# Shaping a minibinder against an OmpA family protein

The target is an OmpA family protein from Komagataeibacter, possibly a single domain of it.

Target sequence: PALPGVGGISLPANAQRDGMDLPTYHLASPDDGDPVHFLPGSDQIEPGEEDVVDATVRQRGNRFVIVNGYGNAATATAEGQTAALNLAILRARTLTRLLLARGVPASRITVRAHAFGNGARLAIVR

Starting design, a 63-residue minibinder: PELEIEINLKNLEKEIPFLREIIKERVKEVFPNLSEKEYEEMVDILADQIIKLIKEEIKEEAE

Modelled complex:
Amino acid sequence: PALPGVGGISLPANAQRDGMDLPTYHLASPDDGDPVHFLPGSDQIEPGEEDVVDATVRQRGNRFVIVNGYGNAATATAEGQTAALNLAILRARTLTRLLLARGVPASRITVRAHAFGNGARLAIVR
Amino acid sequence: PELEIEINLKNLEKEIPFLREIIKERVKEVFPNLSEKEYEEMVDILADQIIKLIKEEIKEEAE
């Protein structure tokens, strides 16, 4: 079965687009869950975004929640992705704190940090 | 290539002793040609953030 507690690695979906100005790696997707918007470059959610967390808590029952944080990397370099992952983890931490405060046990939370993409998404695992 | 890290909070305490090695293996899969200094710098940054998550969020839940 799956590797214990260690996150996966995803490759760019469309490598030939690396020659364009817009990166296309891990763009926001409904499969990653419901979006939670953050202030630019920040680990603070926009006002009112707690409603998304509240809805997730109500809908999950006893299921697992995946917290997807995104770091908005500008480049695919090791340095750029590391800085972006730092932000992604902080964004996921903000949402994890909100979930814990609302009674979601830590044992039911998985954090996934992504270098590309923006903001965060909350998913309920079937 | 995109670097992605997954952290399962239920197993976090079991994985702390191996955390740096796990992160290093993931970084090497995405960036296989970095120097050891570069790997250690990336691992230091990422491991520090994960440890802060443990200390600040899980510890406050009265474990």
């Amino acid at each position: 079965p799956a590797l214990p507690g260690v996150g996966g690695i995803s490759l760019p979906a469309n490598a030939q687009r690396d020659g364009m100005d817009l990166p296309t790696y891990h763009l926001a997707s409904p499969d990653d869950g419901d979006p939670v918007h953050f202030l630019p470059g920040s680990d603070q959610i926009e006002p009112g975004e707690e409603d998304v967390v509240d809805a997730t808590v109500r809908q999950r029952g006893n299921r697992f929640v995946i917290v997807n944080g995104y770091g908005n990397a500008a480049t695919a370099t090791a340095e750029g992705q590391t800085a972006a992952l730092n932000l992604a983890i902080l964004r996921a931490r903000t949402l994890t704190r909100l979930l814990l405060a609302r009674g979601v046990p830590a044992s039911r939370i998985t954090v996934r940090a992504h270098a590309f993409g923006n903001g965060a998404r909350l998913a309920i695992v079937r | 290539p995109e670097l992605e890290i997954e952290i399962n909070l239920k197993n976090l305490e079991k994985e702390i002793p191996f955390l740096r090695e796990i992160i290093k293996e993931r970084v090497k899969e995405v960036f296989p040609n970095l120097s050891e200094k570069e790997y250690e710098e990336m691992v230091d940054i990422l491991a520090d953030q994960i440890i802060k998550l443990i200390k600040e969020e899980i510890k406050e839940e009265a474990e």

The site combines a target helix, running through Ala78, Leu85, Ile89 and Arg93, with a strand spanning Ile109 to His114. The binder pairs its own strand with the target's and lays its second helix against the target helix. All structures and binding changes here are computed, and none has been checked by measurement.

Substitutions always refer to the binder, and each variant is built from and compared with the best design so far.

## The second helix and the paired strand

Per the model, Gln49Arg probably leaves recognition of the target intact. The arginine keeps the hydrogen bond to target Asn86 and the packing on Ile89, and reaches Leu90 as the pose shifts. It also lies near the target's positive Arg93, which may offset any gain. Gln49 stays.

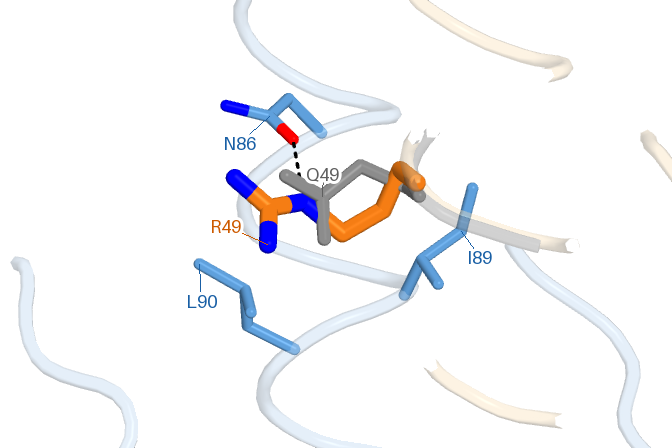
Gln49Arg beside target Asn86, Ile89 and Leu90, with the old side chain gray, the new one orange and target residues blue. In every panel, a dashed line is a polar contact in that particular model; the text follows the consensus of the predictions, so the two can differ.

Compared with the best design so far, the binder carrying Glu4Ser and Gln49Glu shows about the same predicted affinity. The pose shifts, Ser4 only grazes target His114, and Glu49 loses the hydrogen bond to Asn86 while still packing there. Neither weakened contact appears essential, and the pair is dropped.

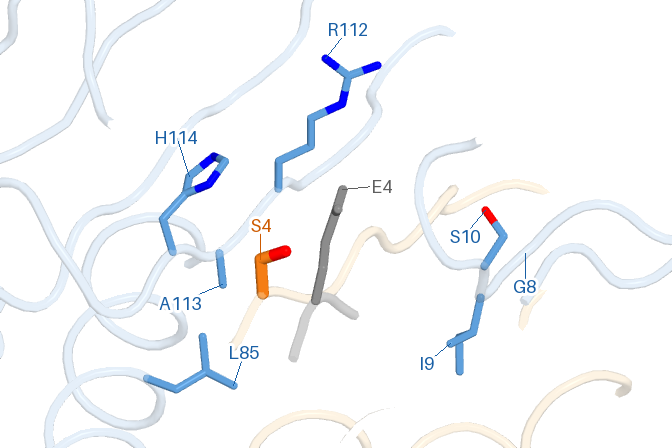
Glu4Ser with target Arg112, Ala113 and His114.

If Ile5Phe and Glu56Trp are made, binding is likely to be comparable. Phe5 preserves the packing on target Leu85 and the backbone bond to Ala113, so a larger hydrophobic group seems to fit. Trp56 trades a salt bridge with Arg93 for packing on Arg97. Neither is kept.

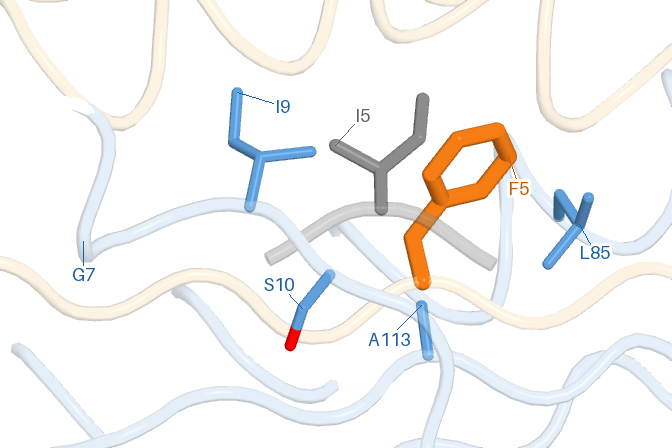
Ile5Phe with target Leu85 and Ala113.

There is reason to expect that Pro1Gly with Ile7Leu makes binding stronger. Gly1 retains the backbone bond to target Gln81, and Leu7, like isoleucine, pairs with and packs on Val111. The unchanged contacts do not explain the gain, and neither substitution can be credited alone. Both are carried forward.

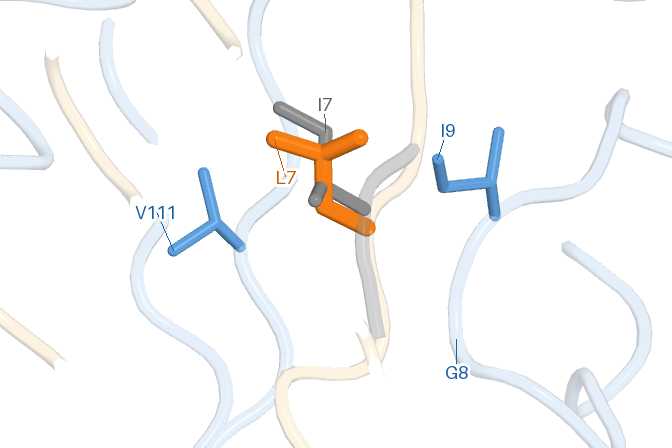
Ile7Leu near target Ile9 and Val111, with the old binder laid onto the new pose.

## The first helix

Following Leu19His, the complex is predicted to be less stable. Neither residue steadily touches the target, yet the salt bridge from binder Glu56 to target Arg93 disappears. A more polar side chain may disturb the binder's own packing. Leu19 stays.

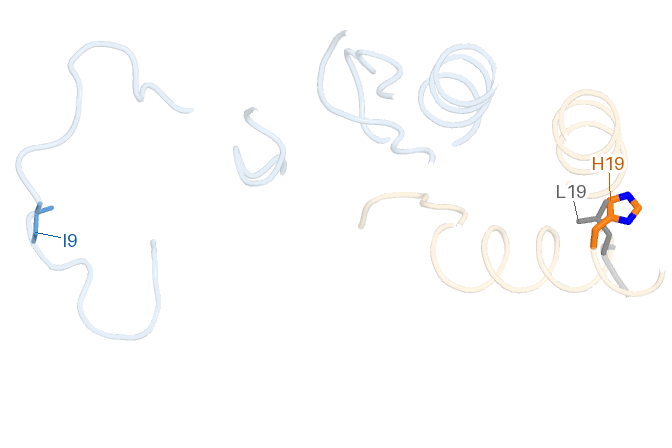
Leu19His near target Ile9.

Per the model, Glu15Ala probably enhances recognition of the target greatly. The glutamate has no steady contact, whereas alanine packs on target Val6, and binder Phe18 joins it. Removing a long, charged side chain may let the target's nonpolar N-terminal segment settle against this helix. Ala15 is adopted.

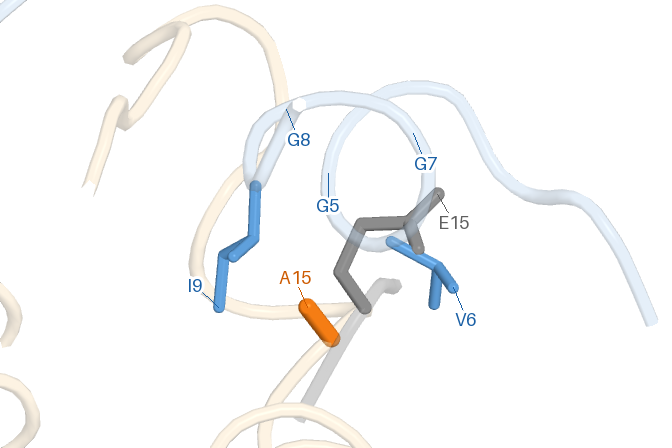
Glu15Ala beside the target segment from Gly5 to Ile9.

## Along the strand and across the helical face

The binder carrying Gly1Glu and Ile5Glu shows a large loss of predicted affinity. No reliable pose emerges, so the new contacts are unknown. Gly1 bonds to target Gln81 through its backbone, while Ile5 covers Leu85, a plausibly costly place for a charge. This pair cannot separate the two effects and is discarded.

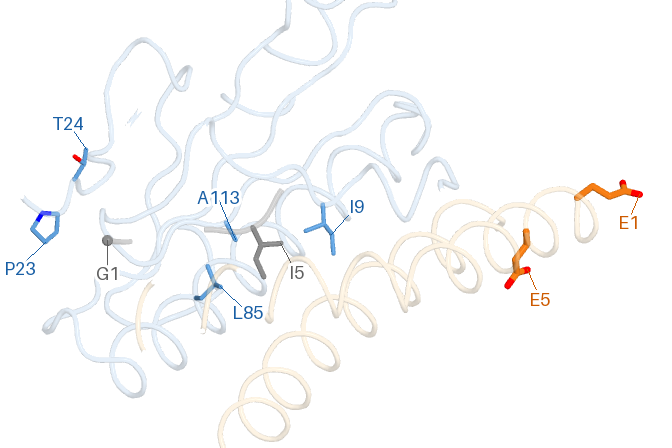
Gly1Glu and Ile5Glu, laid onto the earlier pose, with target Pro23, Thr24, Leu85 and Ala113.

If Glu2Pro is made, binding is likely to be poorer. Glu2 packs on target His26 and Phe116 and hydrogen bonds to the backbone of Ala115 and Phe116. Proline packs on Tyr25 and Phe116 but makes neither bond, which probably accounts for the loss. Glu2 stays.

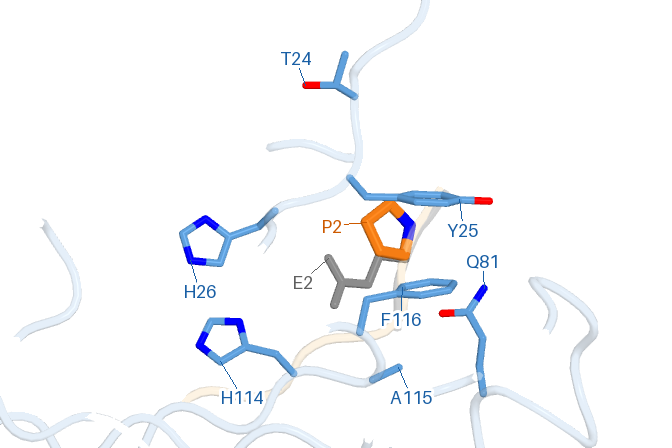
Glu2Pro with target Tyr25, His26, Ala115 and Phe116.

There is reason to expect that Leu34Thr with Leu53Arg makes binding much weaker. The leucines pack on target Ala78 and Arg93, respectively, and the variant cannot be placed with confidence. Threonine offers less nonpolar surface, and arginine would face a like charge, so either could be responsible. Both are rejected.

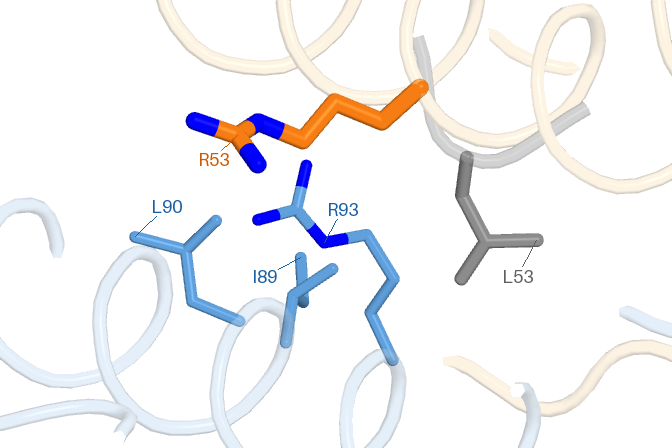
Leu53Arg, laid onto the earlier pose, with target Ile89, Leu90 and Arg93.

Following Asn8Pro, the modelled complex is more stable. Asn8 packs on target Gly8, whereas proline only brushes Ile109 and Thr110. Binder Phe18 and Ile22 also lose their packing on target Val6 and Ile9. The contacts do not account for the gain, though proline may stiffen the end of the strand in a useful shape. Pro8 is carried forward.

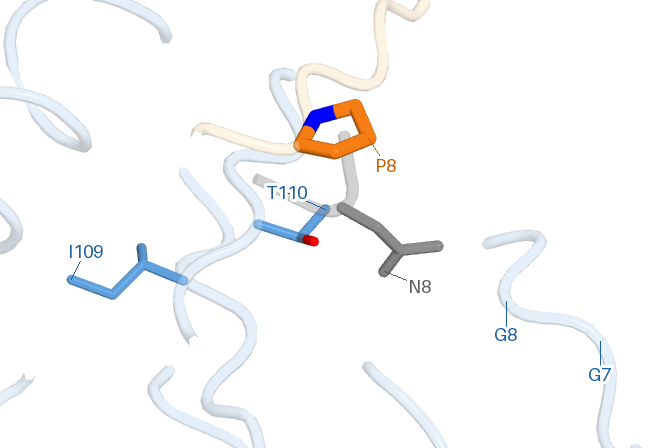
Asn8Pro with target Gly8, Ile109 and Thr110.

Per the model, Ile5Asp probably impairs recognition severely. No dependable pose remains. Aspartate would put a charge against target Leu85, and it is also a poor strand former. Together with the phenylalanine and glutamate variants, this suggests that position 5 needs a hydrophobic side chain. Ile5 stays.

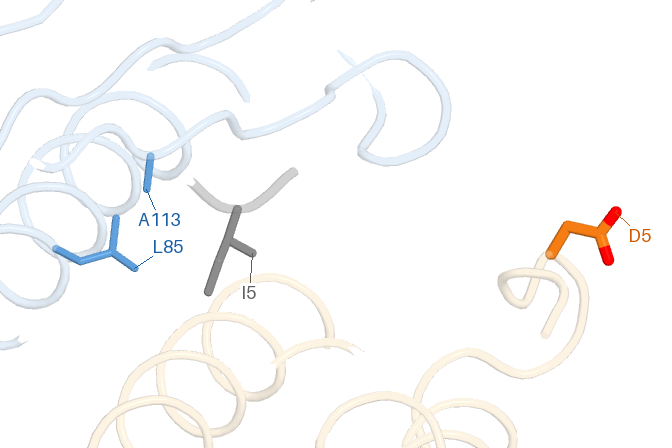
Ile5Asp, laid onto the earlier pose, with target Leu85 and Ala113.

## The two ends of the target helix

The binder carrying Phe31Val and Gln49Arg shows a steep drop in predicted affinity. Its placement is uncertain. Phe31 spans target Thr77, Ala78 and Gln81, a patch that valine is probably too small to cover. Since Gln49Arg alone was neutral in the starting design, the missing ring is the likelier cause. The pair is dropped.

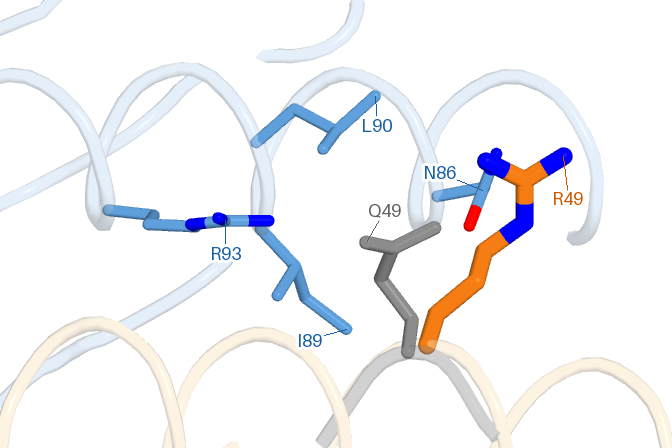
Gln49Arg, laid onto the earlier pose, with target Asn86, Ile89, Leu90 and Arg93.

If Gln49Arg and Leu53Phe are made, binding is likely to be better. Arg49 keeps the hydrogen bond to target Asn86, again close to Arg93. Leu53 packs only on Arg93, but phenylalanine also reaches Thr96 and Val111, bridging the target's helix and strand. That broader packing is a plausible explanation, although Leu53Phe is never tried alone. Both are adopted.

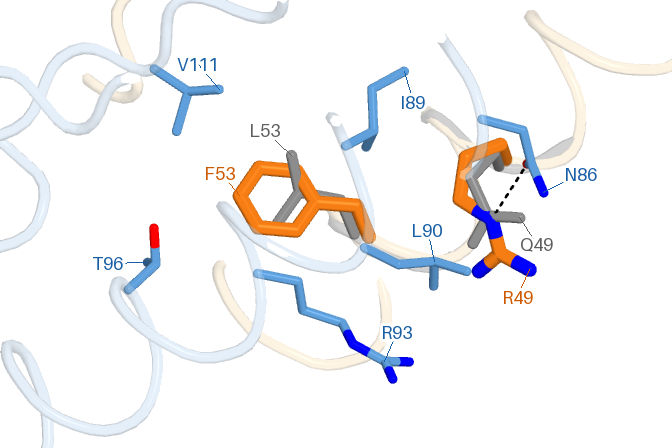
Gln49Arg and Leu53Phe with target Asn86, Arg93, Thr96 and Val111, the old binder laid onto the new pose.

There is reason to expect that Phe31His with Glu57Val makes binding weaker. Histidine keeps only target Ala78 from the phenylalanine's patch, and valine gives up packing on Arg93 and a salt bridge with Arg97. Binder Glu60 takes over that bridge, apparently without making up for the combined losses. Neither is kept.

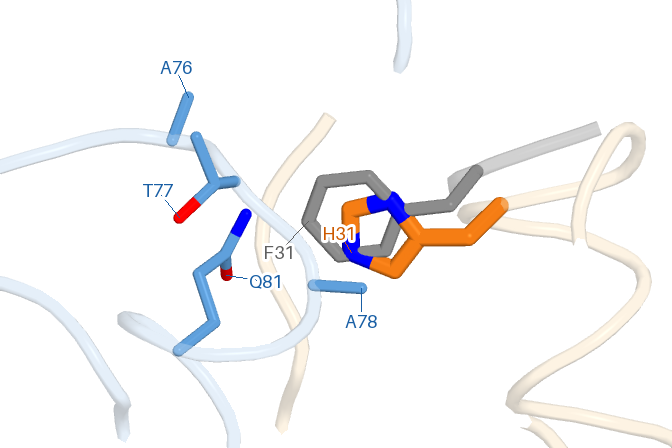
Phe31His with target Thr77, Ala78 and Gln81.

## Around target Leu85 and Val111

Following Leu3Glu and Ala15Leu, the complex is predicted to be far less stable. It has no trustworthy pose. Leu3 packs on target Gln81 and Leu85, where a charge may be hard to bury. Ala15 has no steady contact at this stage, but leucine's bulk could also interfere. Both are discarded.

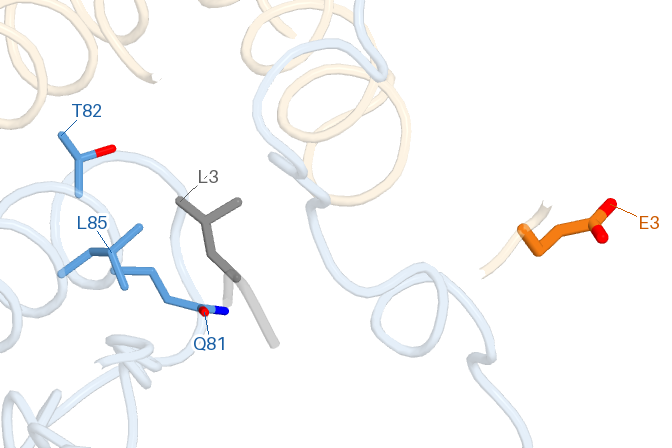
Leu3Glu, laid onto the earlier pose, with target Gln81, Thr82 and Leu85.

Per the model, Leu7Glu with Leu46His probably impairs recognition sharply. Leu7 rests on target Val111, and Leu46 on Thr82 and Leu85. With both made polar, no convincing arrangement is found. Disrupted hydrophobic packing is a reasonable inference, though each substitution's share is unknown. Both leucines stay.

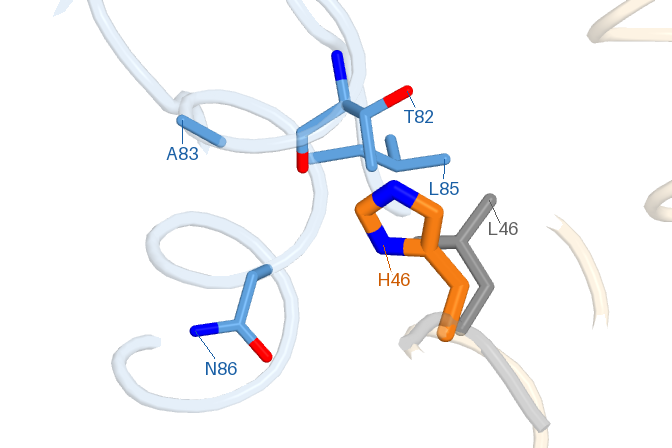
Leu46His, laid onto the earlier pose, with target Thr82, Leu85 and Asn86.

The binder carrying Leu7Ser shows a large loss of predicted affinity. Serine loses both the packing on target Val111 and the backbone bond to it, and just skims Ile109. The pose shifts, and binder Leu3, Glu4 and Glu6 lose packing too. A hydrophobic side chain here seems to anchor the whole strand, and Leu7 stays.

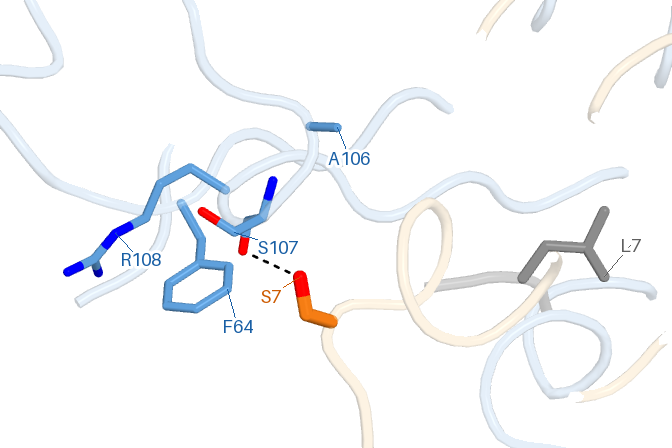
Leu7Ser near target Ala106, Ser107 and Arg108, with the old binder laid onto the new pose.

If Ile45Val is made, binding is likely to be comparable. Both side chains pack on target Thr82, so isoleucine's extra carbon appears to add little. Ile45 stays.

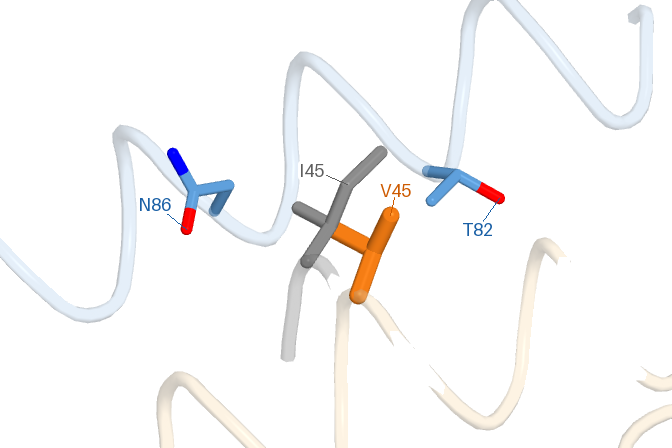
Ile45Val with target Thr82 and Asn86.

## The whole interface

The best design overall carries Pro1Gly, Ile7Leu, Asn8Pro, Glu15Ala, Gln49Arg and Leu53Phe. It is predicted to bind far better than the starting design, with a confidently modelled interface.

Final sequence: GELEIELPLKNLEKAIPFLREIIKERVKEVFPNLSEKEYEEMVDILADRIIKFIKEEIKEEAE

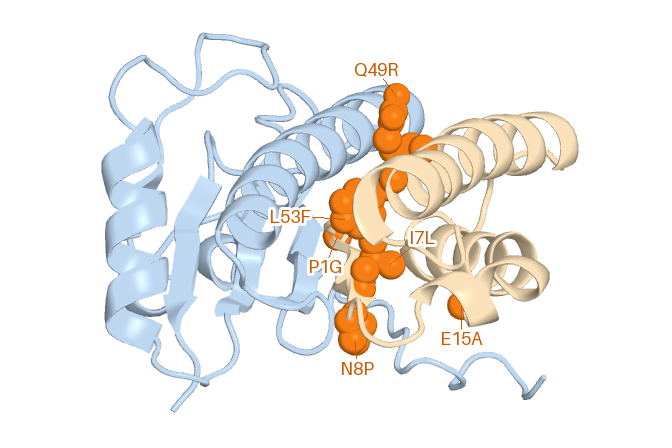
The final complex, with the target pale blue, the binder pale orange and side chains that differ from the start as orange spheres.

The predictions favor a binder strand paired with the target's and secured by hydrophobic side chains, most clearly at position 5 against target Leu85 and position 7 against Val111. Binder Leu3 and Leu46 also cover Leu85, though the evidence for them comes from paired substitutions. Around the strand, the predictions favor Glu2 for its hydrogen bonds to the target backbone and proline at position 8. In the first helix, they favor alanine at 15 and leucine at 19.

Along the target helix, the favored design has phenylalanine at binder position 31 over Thr77, Ala78 and Gln81, and another at 53, paired with Arg49, reaching Arg93, Thr96 and Val111. Binder Glu56 and Glu57 complement target Arg93 and Arg97, while positions 4, 45 and 49 tolerate some variation. Above all, the predictions argue against charged or small polar side chains facing target Leu85 and Val111.